Scientist: The target is a DUF3368 domain-containing protein from Cyanophyceae: MIIVSDTSPIHNLAAINHLHLLQQLYGTVLIPEVVYRELTDLNFPVAGATEVQTFIWIQTCPVQDRILVEALSNELDIGEAEAIALAVEMKADQVLIDERRGRMVAARLNLSYTGIINLYS

The starting antibody Fv, numbered sequentially along each chain, is: VH: QVQLVQSGAEVKKPGASVKVSCKASGYTNTPGLINWVRQAPGQGLEWMGWIIIQNGFTNYAQKVQGRVTMTADTSTSTAYMDLRSLRSDDTAVYYCARAGPGMPLYDMSVWGQGTTVTVSS VL: DIVMTQTPLSLSVTPGQPASISCKSSQSLVLSAGNSYLYWYLQKPGQPPQLLIYKASNRFSGVPDRFSGSGSGTDFTLKISRVEAEDVGIYYCMQTSGSPYTFGQGTKVEIK

The two are predicted to dock like this:
Amino acid sequence: MIIVSDTSPIHNLAAINHLHLLQQLYGTVLIPEVVYRELTDLNFPVAGATEVQTFIWIQTCPVQDRILVEALSNELDIGEAEAIALAVEMKADQVLIDERRGRMVAARLNLSYTGIINLYS
Amino acid sequence: QVQLVQSGAEVKKPGASVKVSCKASGYTNTPGLINWVRQAPGQGLEWMGWIIIQNGFTNYAQKVQGRVTMTADTSTSTAYMDLRSLRSDDTAVYYCARAGPGMPLYDMSVWGQGTTVTVSS
Amino acid sequence: DIVMTQTPLSLSVTPGQPASISCKSSQSLVLSAGNSYLYWYLQKPGQPPQLLIYKASNRFSGVPDRFSGSGSGTDFTLKISRVEAEDVGIYYCMQTSGSPYTFGQGTKVEIK
């Protein structure tokens, strides 16, 4: 199963010590490099920063389709744009996005999507 | 630590096919992208394509498009590269390669030992 | 296709002296987060390539600190501060910024 995550699902699950749910449900999670940087580039501790650096089941992948990223960035933040573009590029089974606009864009691109709230159902 | 072990040397006639295997051992992280790279005698390295083991999605170099089929068997952690309609200029050492732990998905930090394929009449 | 051009193609070095290899790409290798997806490999005789440097400047685990990479965009350099006998082989740069992934022609490094 190929799963791509945006920043928010990683951060929010790590903040409540439930990030392991992603490993249990999906095995391995891909994140764009911009998502990695958003979690790790701050000068102070951020939930998820240590985990993305140390968990072998969270794997960073660069997005090569820069035209698609640019088009998506007109309506989404860069983390969401890259997560959706990576999901398209890898034919991912799901993309983890918490924000409604991001999920609507994923739906338009025929991607399966979920948010953190749906993981608790 | 990940090791990639490839099948043994092959001698083929022009027009035949060859199928090289690449088995991962000591690796349990499930997203795997296996690159195939070849090297003709005395020449440089040429990327042939990759396969994502989990979903079978492939990306082939245009030069070999139409003659190559890459497949994978997740139950045995083995990737296969099938090259058809062999020509004398397909004589090369064929390598499989993948990212090691903590490396981005497309990276080639773990290499198989190589499989020599000789195509001669 | 992104063309990778290495110079020099051959280099003969006195032991203990520095060596420098240039790699130029036909287009920018910058992707997400400003990283350049440029790699350096050493292929010793009879062996598969081994990774030295990833993302232009990051030394791979276990690689001696006499190896360093620099550059971004299109111009990249591998430096060996003091060449040792075990450093003999062919050095390749490679990019994963765009498909197909491409290698430079190789630089043969010898001890004189």

Colleague: Every structure and outcome here is a computer prediction, with no laboratory measurement behind it.

Scientist: In the first trial, which direction does predicted binding move with light-chain Y37F/K55Y?

Colleague: Sharply downward. In the starting design, our reference, light-chain Tyr37 hydrogen-bonds to target Glu33 and rests against target Pro62, while light-chain Lys55 forms a salt bridge with the same glutamate. The mutations remove both the hydroxyl and the charge, and the variant cannot be reliably placed on the target. Either mutation, or their combination, could be responsible.

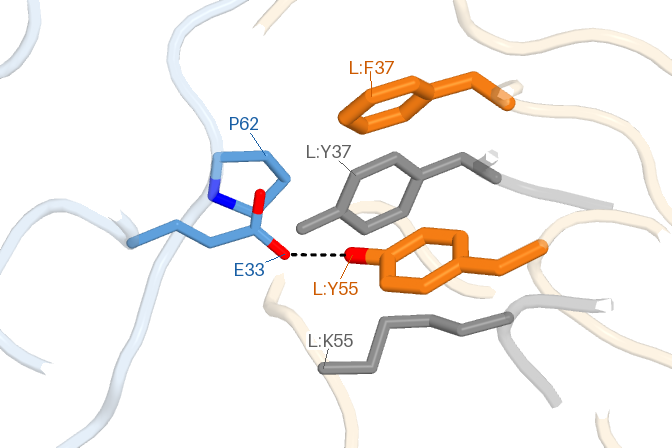
Light-chain Y37F/K55Y, with old side chains in gray, new ones in orange, and target Glu33 and Pro62 in blue. The close-ups each come from a single predicted structure, whose polar contacts are dashed; the text goes by what most predictions agree on, which may be fewer bonds.

Scientist: If we make heavy-chain P31T, do we lose predicted affinity?

Colleague: Yes, it falls steeply. Heavy-chain Pro31, in CDR-H1, lies against target Thr28. With threonine, no convincing complex emerges, so I can only infer that a polar side chain is poorly suited to this spot.

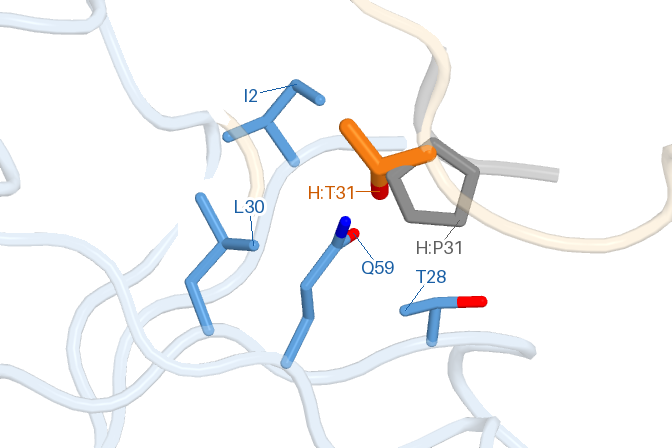
Heavy-chain P31T overlaid on the earlier pose, with target Ile2, Thr28, Leu30 and Gln59.

Scientist: Characterise the effect of heavy-chain L33F on binding.

Colleague: Very unfavourable: modelled binding suffers badly. Heavy-chain Leu33 only grazes target Met90, yet phenylalanine leaves the antibody without a dependable binding position. That faint contact doesn't explain the loss, though the larger ring may crowd the neighbouring loops.

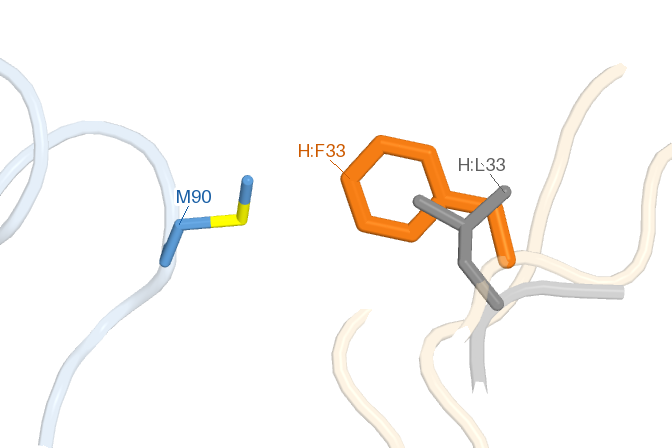
Heavy-chain L33F beside target Met90.

Scientist: Tell me if heavy-chain P31V compromises binding.

Colleague: It is predicted to strengthen it greatly, and this variant becomes the reference. Where proline met target Thr28, valine nestles against Ile2 and Leu30 on the target's strands, and its backbone hydrogen-bonds to target Gln59. Heavy-chain Asn55 also gains contact with target Ile2. Threonine has a similar shape and also removes proline's backbone constraint, so valine's advantage probably lies in offering a wholly nonpolar side chain to a hydrophobic patch.

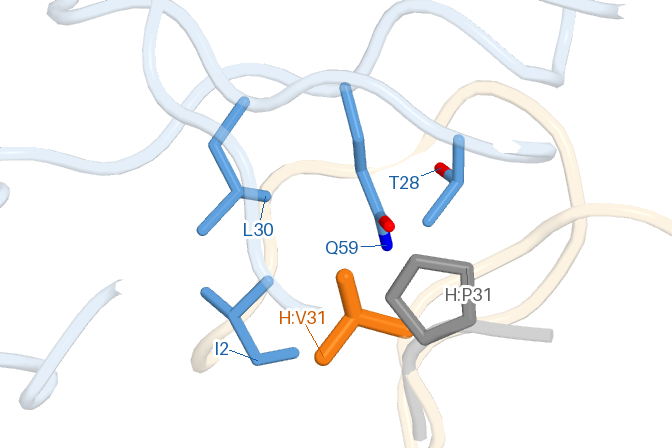
Heavy-chain P31V with target Ile2, Thr28, Leu30 and Gln59.

Scientist: Is heavy-chain F57Y with light-chain A33S expected to increase affinity?

Colleague: No; little change is expected, and the reference stays. The tyrosine, in CDR-H2, covers target Met90 and Lys91 as phenylalanine does. The serine still touches target Arg37 but lacks alanine's backbone hydrogen bond to it, and the backbone bond from heavy-chain Asn29 to target Thr28 also goes. Neither added hydroxyl finds a bonding partner on the target.

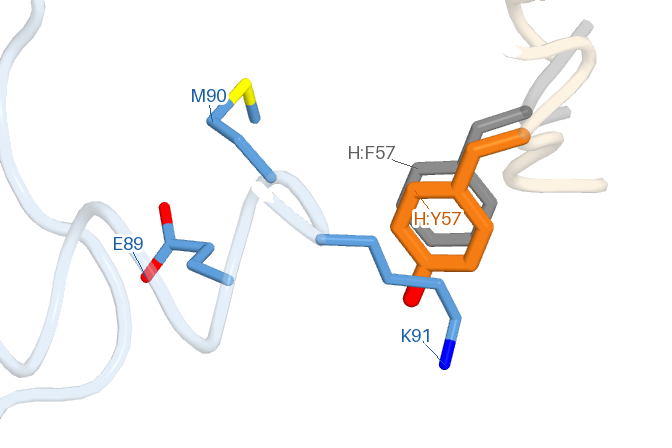
Heavy-chain F57Y with target Glu89, Met90 and Lys91.

Scientist: Which way does predicted binding move with heavy-chain N29S?

Colleague: It stays about flat, so we keep the reference. Heavy-chain Asn29 leans on target Trp57 and makes that backbone bond to target Thr28, whereas the shorter serine only brushes them. Meanwhile heavy-chain Trp50 picks up contact with target Met90. The asparagine's contacts seem either dispensable or compensated.

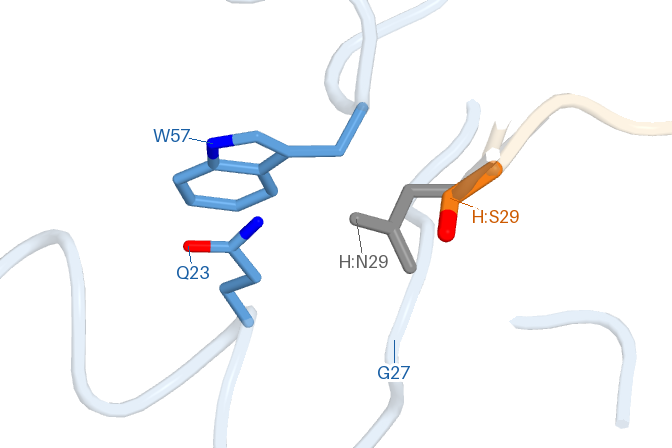
Heavy-chain N29S with target Gln23, Gly27 and Trp57.

Scientist: If we make light-chain Y101W, do we lose affinity?

Colleague: No, a gain is predicted, and the mutation joins the reference. Both rings, in CDR-L3, merely skim target Gln64, so direct contact doesn't account for it. Elsewhere, the backbone of heavy-chain Met103 gains a hydrogen bond to target Gln59, while heavy-chain Asn55 loses its contact with target Ile2. The larger ring might help indirectly, by adjusting how CDR-H3 sits.

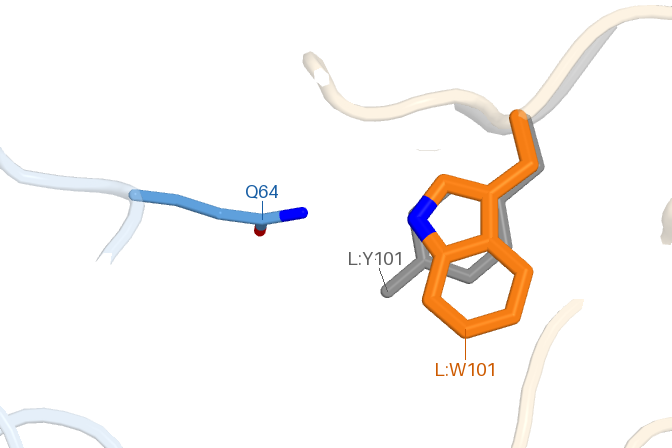
Light-chain Y101W beside target Gln64.

Scientist: Characterise the effect of light-chain K55E.

Colleague: Neutral: computed binding is essentially unaltered, and the reference keeps its lysine. The salt bridge to target Glu33 disappears, and the new glutamate makes no lasting target contact, while light-chain Leu31 gains a backbone hydrogen bond to target Arg66. Since even charge reversal is tolerated, losing this bridge alone probably doesn't explain the first trial.

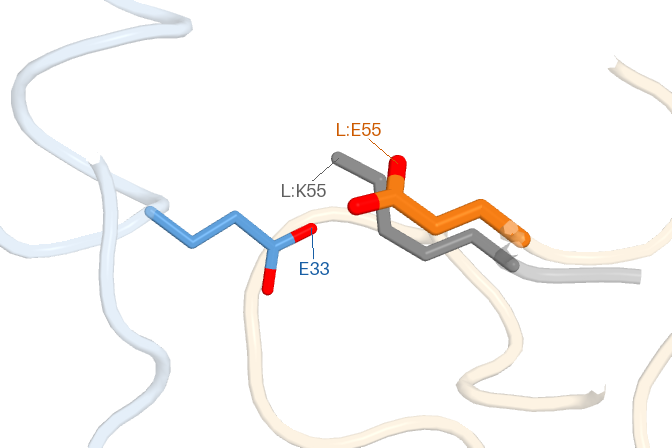
Light-chain K55E with target Glu33.

Scientist: Tell me if heavy-chain A99L compromises binding.

Colleague: Yes, predicted binding is severely compromised. Heavy-chain Ala99, at the base of CDR-H3, hardly reaches target Gln59, and the leucine variant has no trustworthy bound structure. Perhaps the extra bulk distorts the loop, but the contacts can't establish that.

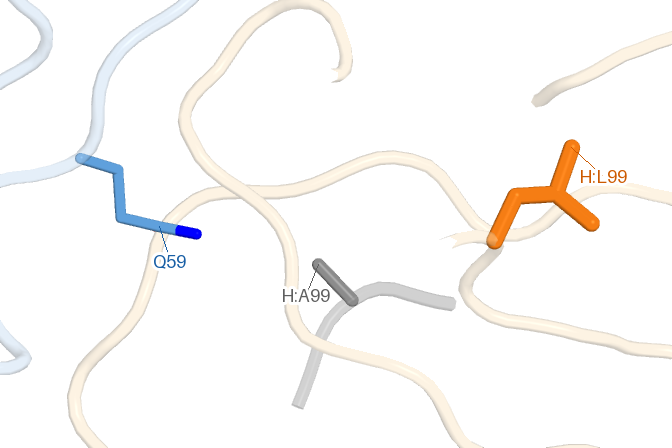
Heavy-chain A99L overlaid on the earlier pose, with target Gln59.

Scientist: Is heavy-chain T30I/Y106A expected to increase affinity?

Colleague: No; a large decrease is expected, and the complex becomes uncertain. Heavy-chain Thr30 has only glancing contact with target Thr28, Ile56 and Gln59, whereas heavy-chain Tyr106 spreads across target Cys61, Pro62 and Gln64. Alanine cannot cover that surface, which makes the missing ring the likelier cause, although this trial doesn't separate the mutations.

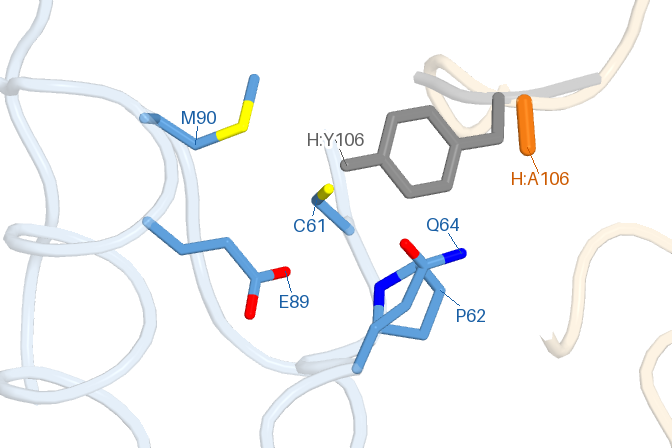
Heavy-chain Y106A overlaid on the earlier pose, with target Cys61, Pro62, Gln64, Glu89 and Met90.

Scientist: Which direction does predicted binding move with heavy-chain F57H/P104S?

Colleague: Upward, and both mutations enter the reference. Histidine preserves the packing against target Met90 and Lys91 and adds a hydrogen bond to the backbone of target Glu89. In CDR-H3, proline scarcely meets target Glu33 and Thr60, but serine hydrogen-bonds to both side chains and to that threonine's backbone. Heavy-chain Thr30 and Leu105 also settle against target Gln59, and heavy-chain Asn55 regains target Ile2. Both mutations plausibly help by satisfying polar groups, so neither gets sole credit.

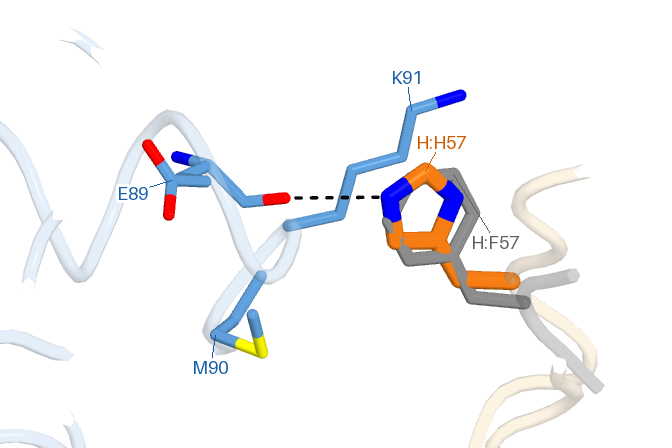
Heavy-chain F57H with target Glu89, Met90 and Lys91.

Scientist: If we combine heavy-chain I52V with light-chain Y37L, do we lose affinity?

Colleague: No, predicted affinity is roughly kept, and the reference stands. Valine touches target Ile2 as isoleucine does. Leucine retains target Pro62 but gives up tyrosine's packing and hydrogen bond with target Glu33. Heavy-chain Ser104 also loses its bond to that glutamate, heavy-chain Tyr106 leaves target Met90, and light-chain Leu31 leaves target Pro62. Apparently target Glu33 doesn't need all its partners at once.

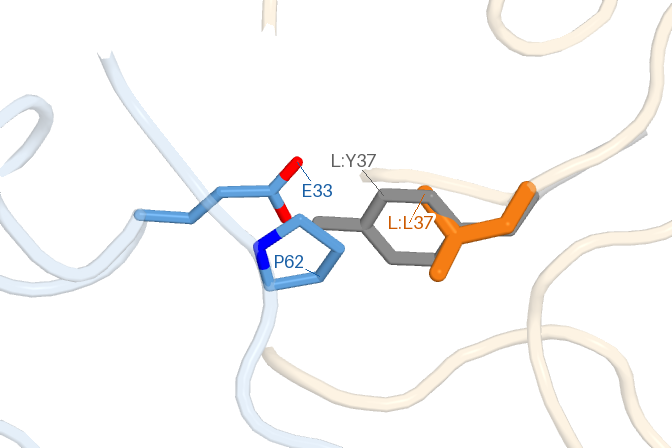
Light-chain Y37L with target Glu33 and Pro62.

Scientist: Characterise the effect of heavy-chain T30M/L105S.

Colleague: Strongly unfavourable for modelled binding. Heavy-chain Leu105 sits among target Leu30, Gln59, Cys61 and Met90, pairing backbone to backbone with target Thr60. The variant docks differently: serine hydrogen-bonds to target Thr40, and methionine finds no steady replacement for threonine's contact with target Gln59. Loss of a hydrophobic anchor is a reasonable explanation, though the methionine may contribute.

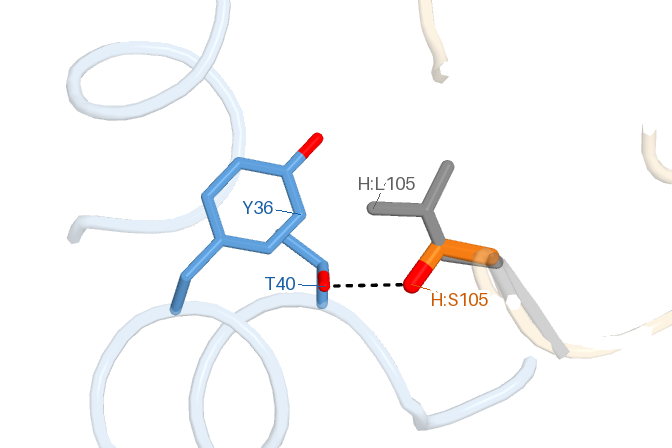
Heavy-chain L105S, with the old binder overlaid on the new pose, near target Tyr36 and Thr40.

Scientist: Tell me if heavy-chain V31P/H57F compromises binding.

Colleague: Yes, predicted binding is far weaker. Proline lies against target Thr28, Trp57 and Gln59, without valine's grip on target Ile2 and Leu30 or its backbone hydrogen bond. Phenylalanine keeps histidine's packing but cannot make its bond to target Glu89. Heavy-chain Ile52 shifts from target Ile2 to Met90, heavy-chain Thr30 leaves target Gln59, and heavy-chain Ser104 loses its bond to the backbone of target Thr60. Given the large effect of heavy-chain P31V alone, proline probably explains much of this.

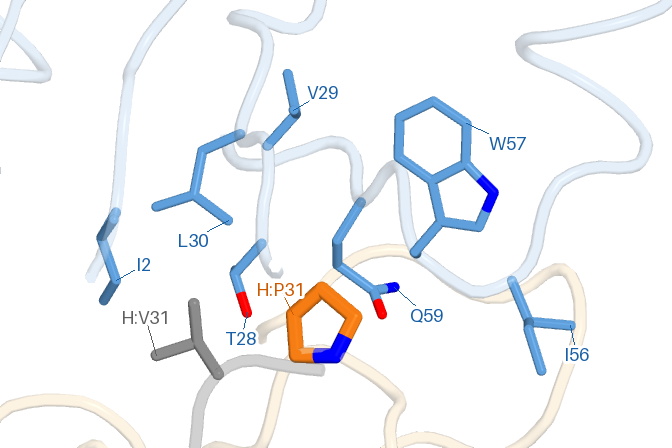
Heavy-chain V31P with target Ile2, Thr28, Leu30, Trp57 and Gln59.

Scientist: Which design ranks highest overall?

Colleague: The one carrying heavy-chain P31V/F57H/P104S and light-chain Y101W. It ranks far above the start, with a confidently predicted interface. Its sequence is: VH: QVQLVQSGAEVKKPGASVKVSCKASGYTNTVGLINWVRQAPGQGLEWMGWIIIQNGHTNYAQKVQGRVTMTADTSTSTAYMDLRSLRSDDTAVYYCARAGPGMSLYDMSVWGQGTTVTVSS VL: DIVMTQTPLSLSVTPGQPASISCKSSQSLVLSAGNSYLYWYLQKPGQPPQLLIYKASNRFSGVPDRFSGSGSGTDFTLKISRVEAEDVGIYYCMQTSGSPWTFGQGTKVEIK

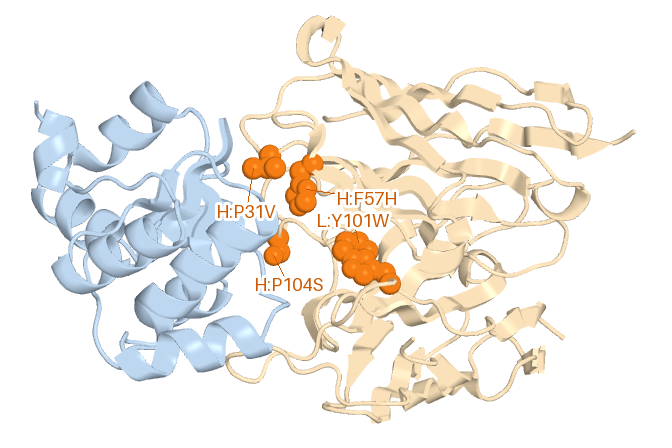
The whole final complex, with the target in pale blue, the binder in pale orange and side chains that differ from the start as orange spheres.

Scientist: What does this target want from a binder?

Colleague: The predictions favour nonpolar packing on and around its strands. The clearest case is heavy-chain Val31 against target Ile2 and Leu30. Heavy-chain Leu105 and Tyr106 appear to supply aliphatic and aromatic anchors around target Cys61, Pro62 and Met90, though that evidence comes from paired mutations.

Around that core, they favour a hydrogen-bonding ring at heavy-chain position 57 together with a small hydroxyl side chain at heavy-chain 104, plus tryptophan at light-chain 101. Individual partners of target Glu33 look replaceable, but changing light-chain Tyr37 and Lys55 together is risky. The predictions argue against proline or threonine at heavy-chain 31, extra bulk at heavy-chain 33 and 99, and probably small side chains at heavy-chain 105 and 106.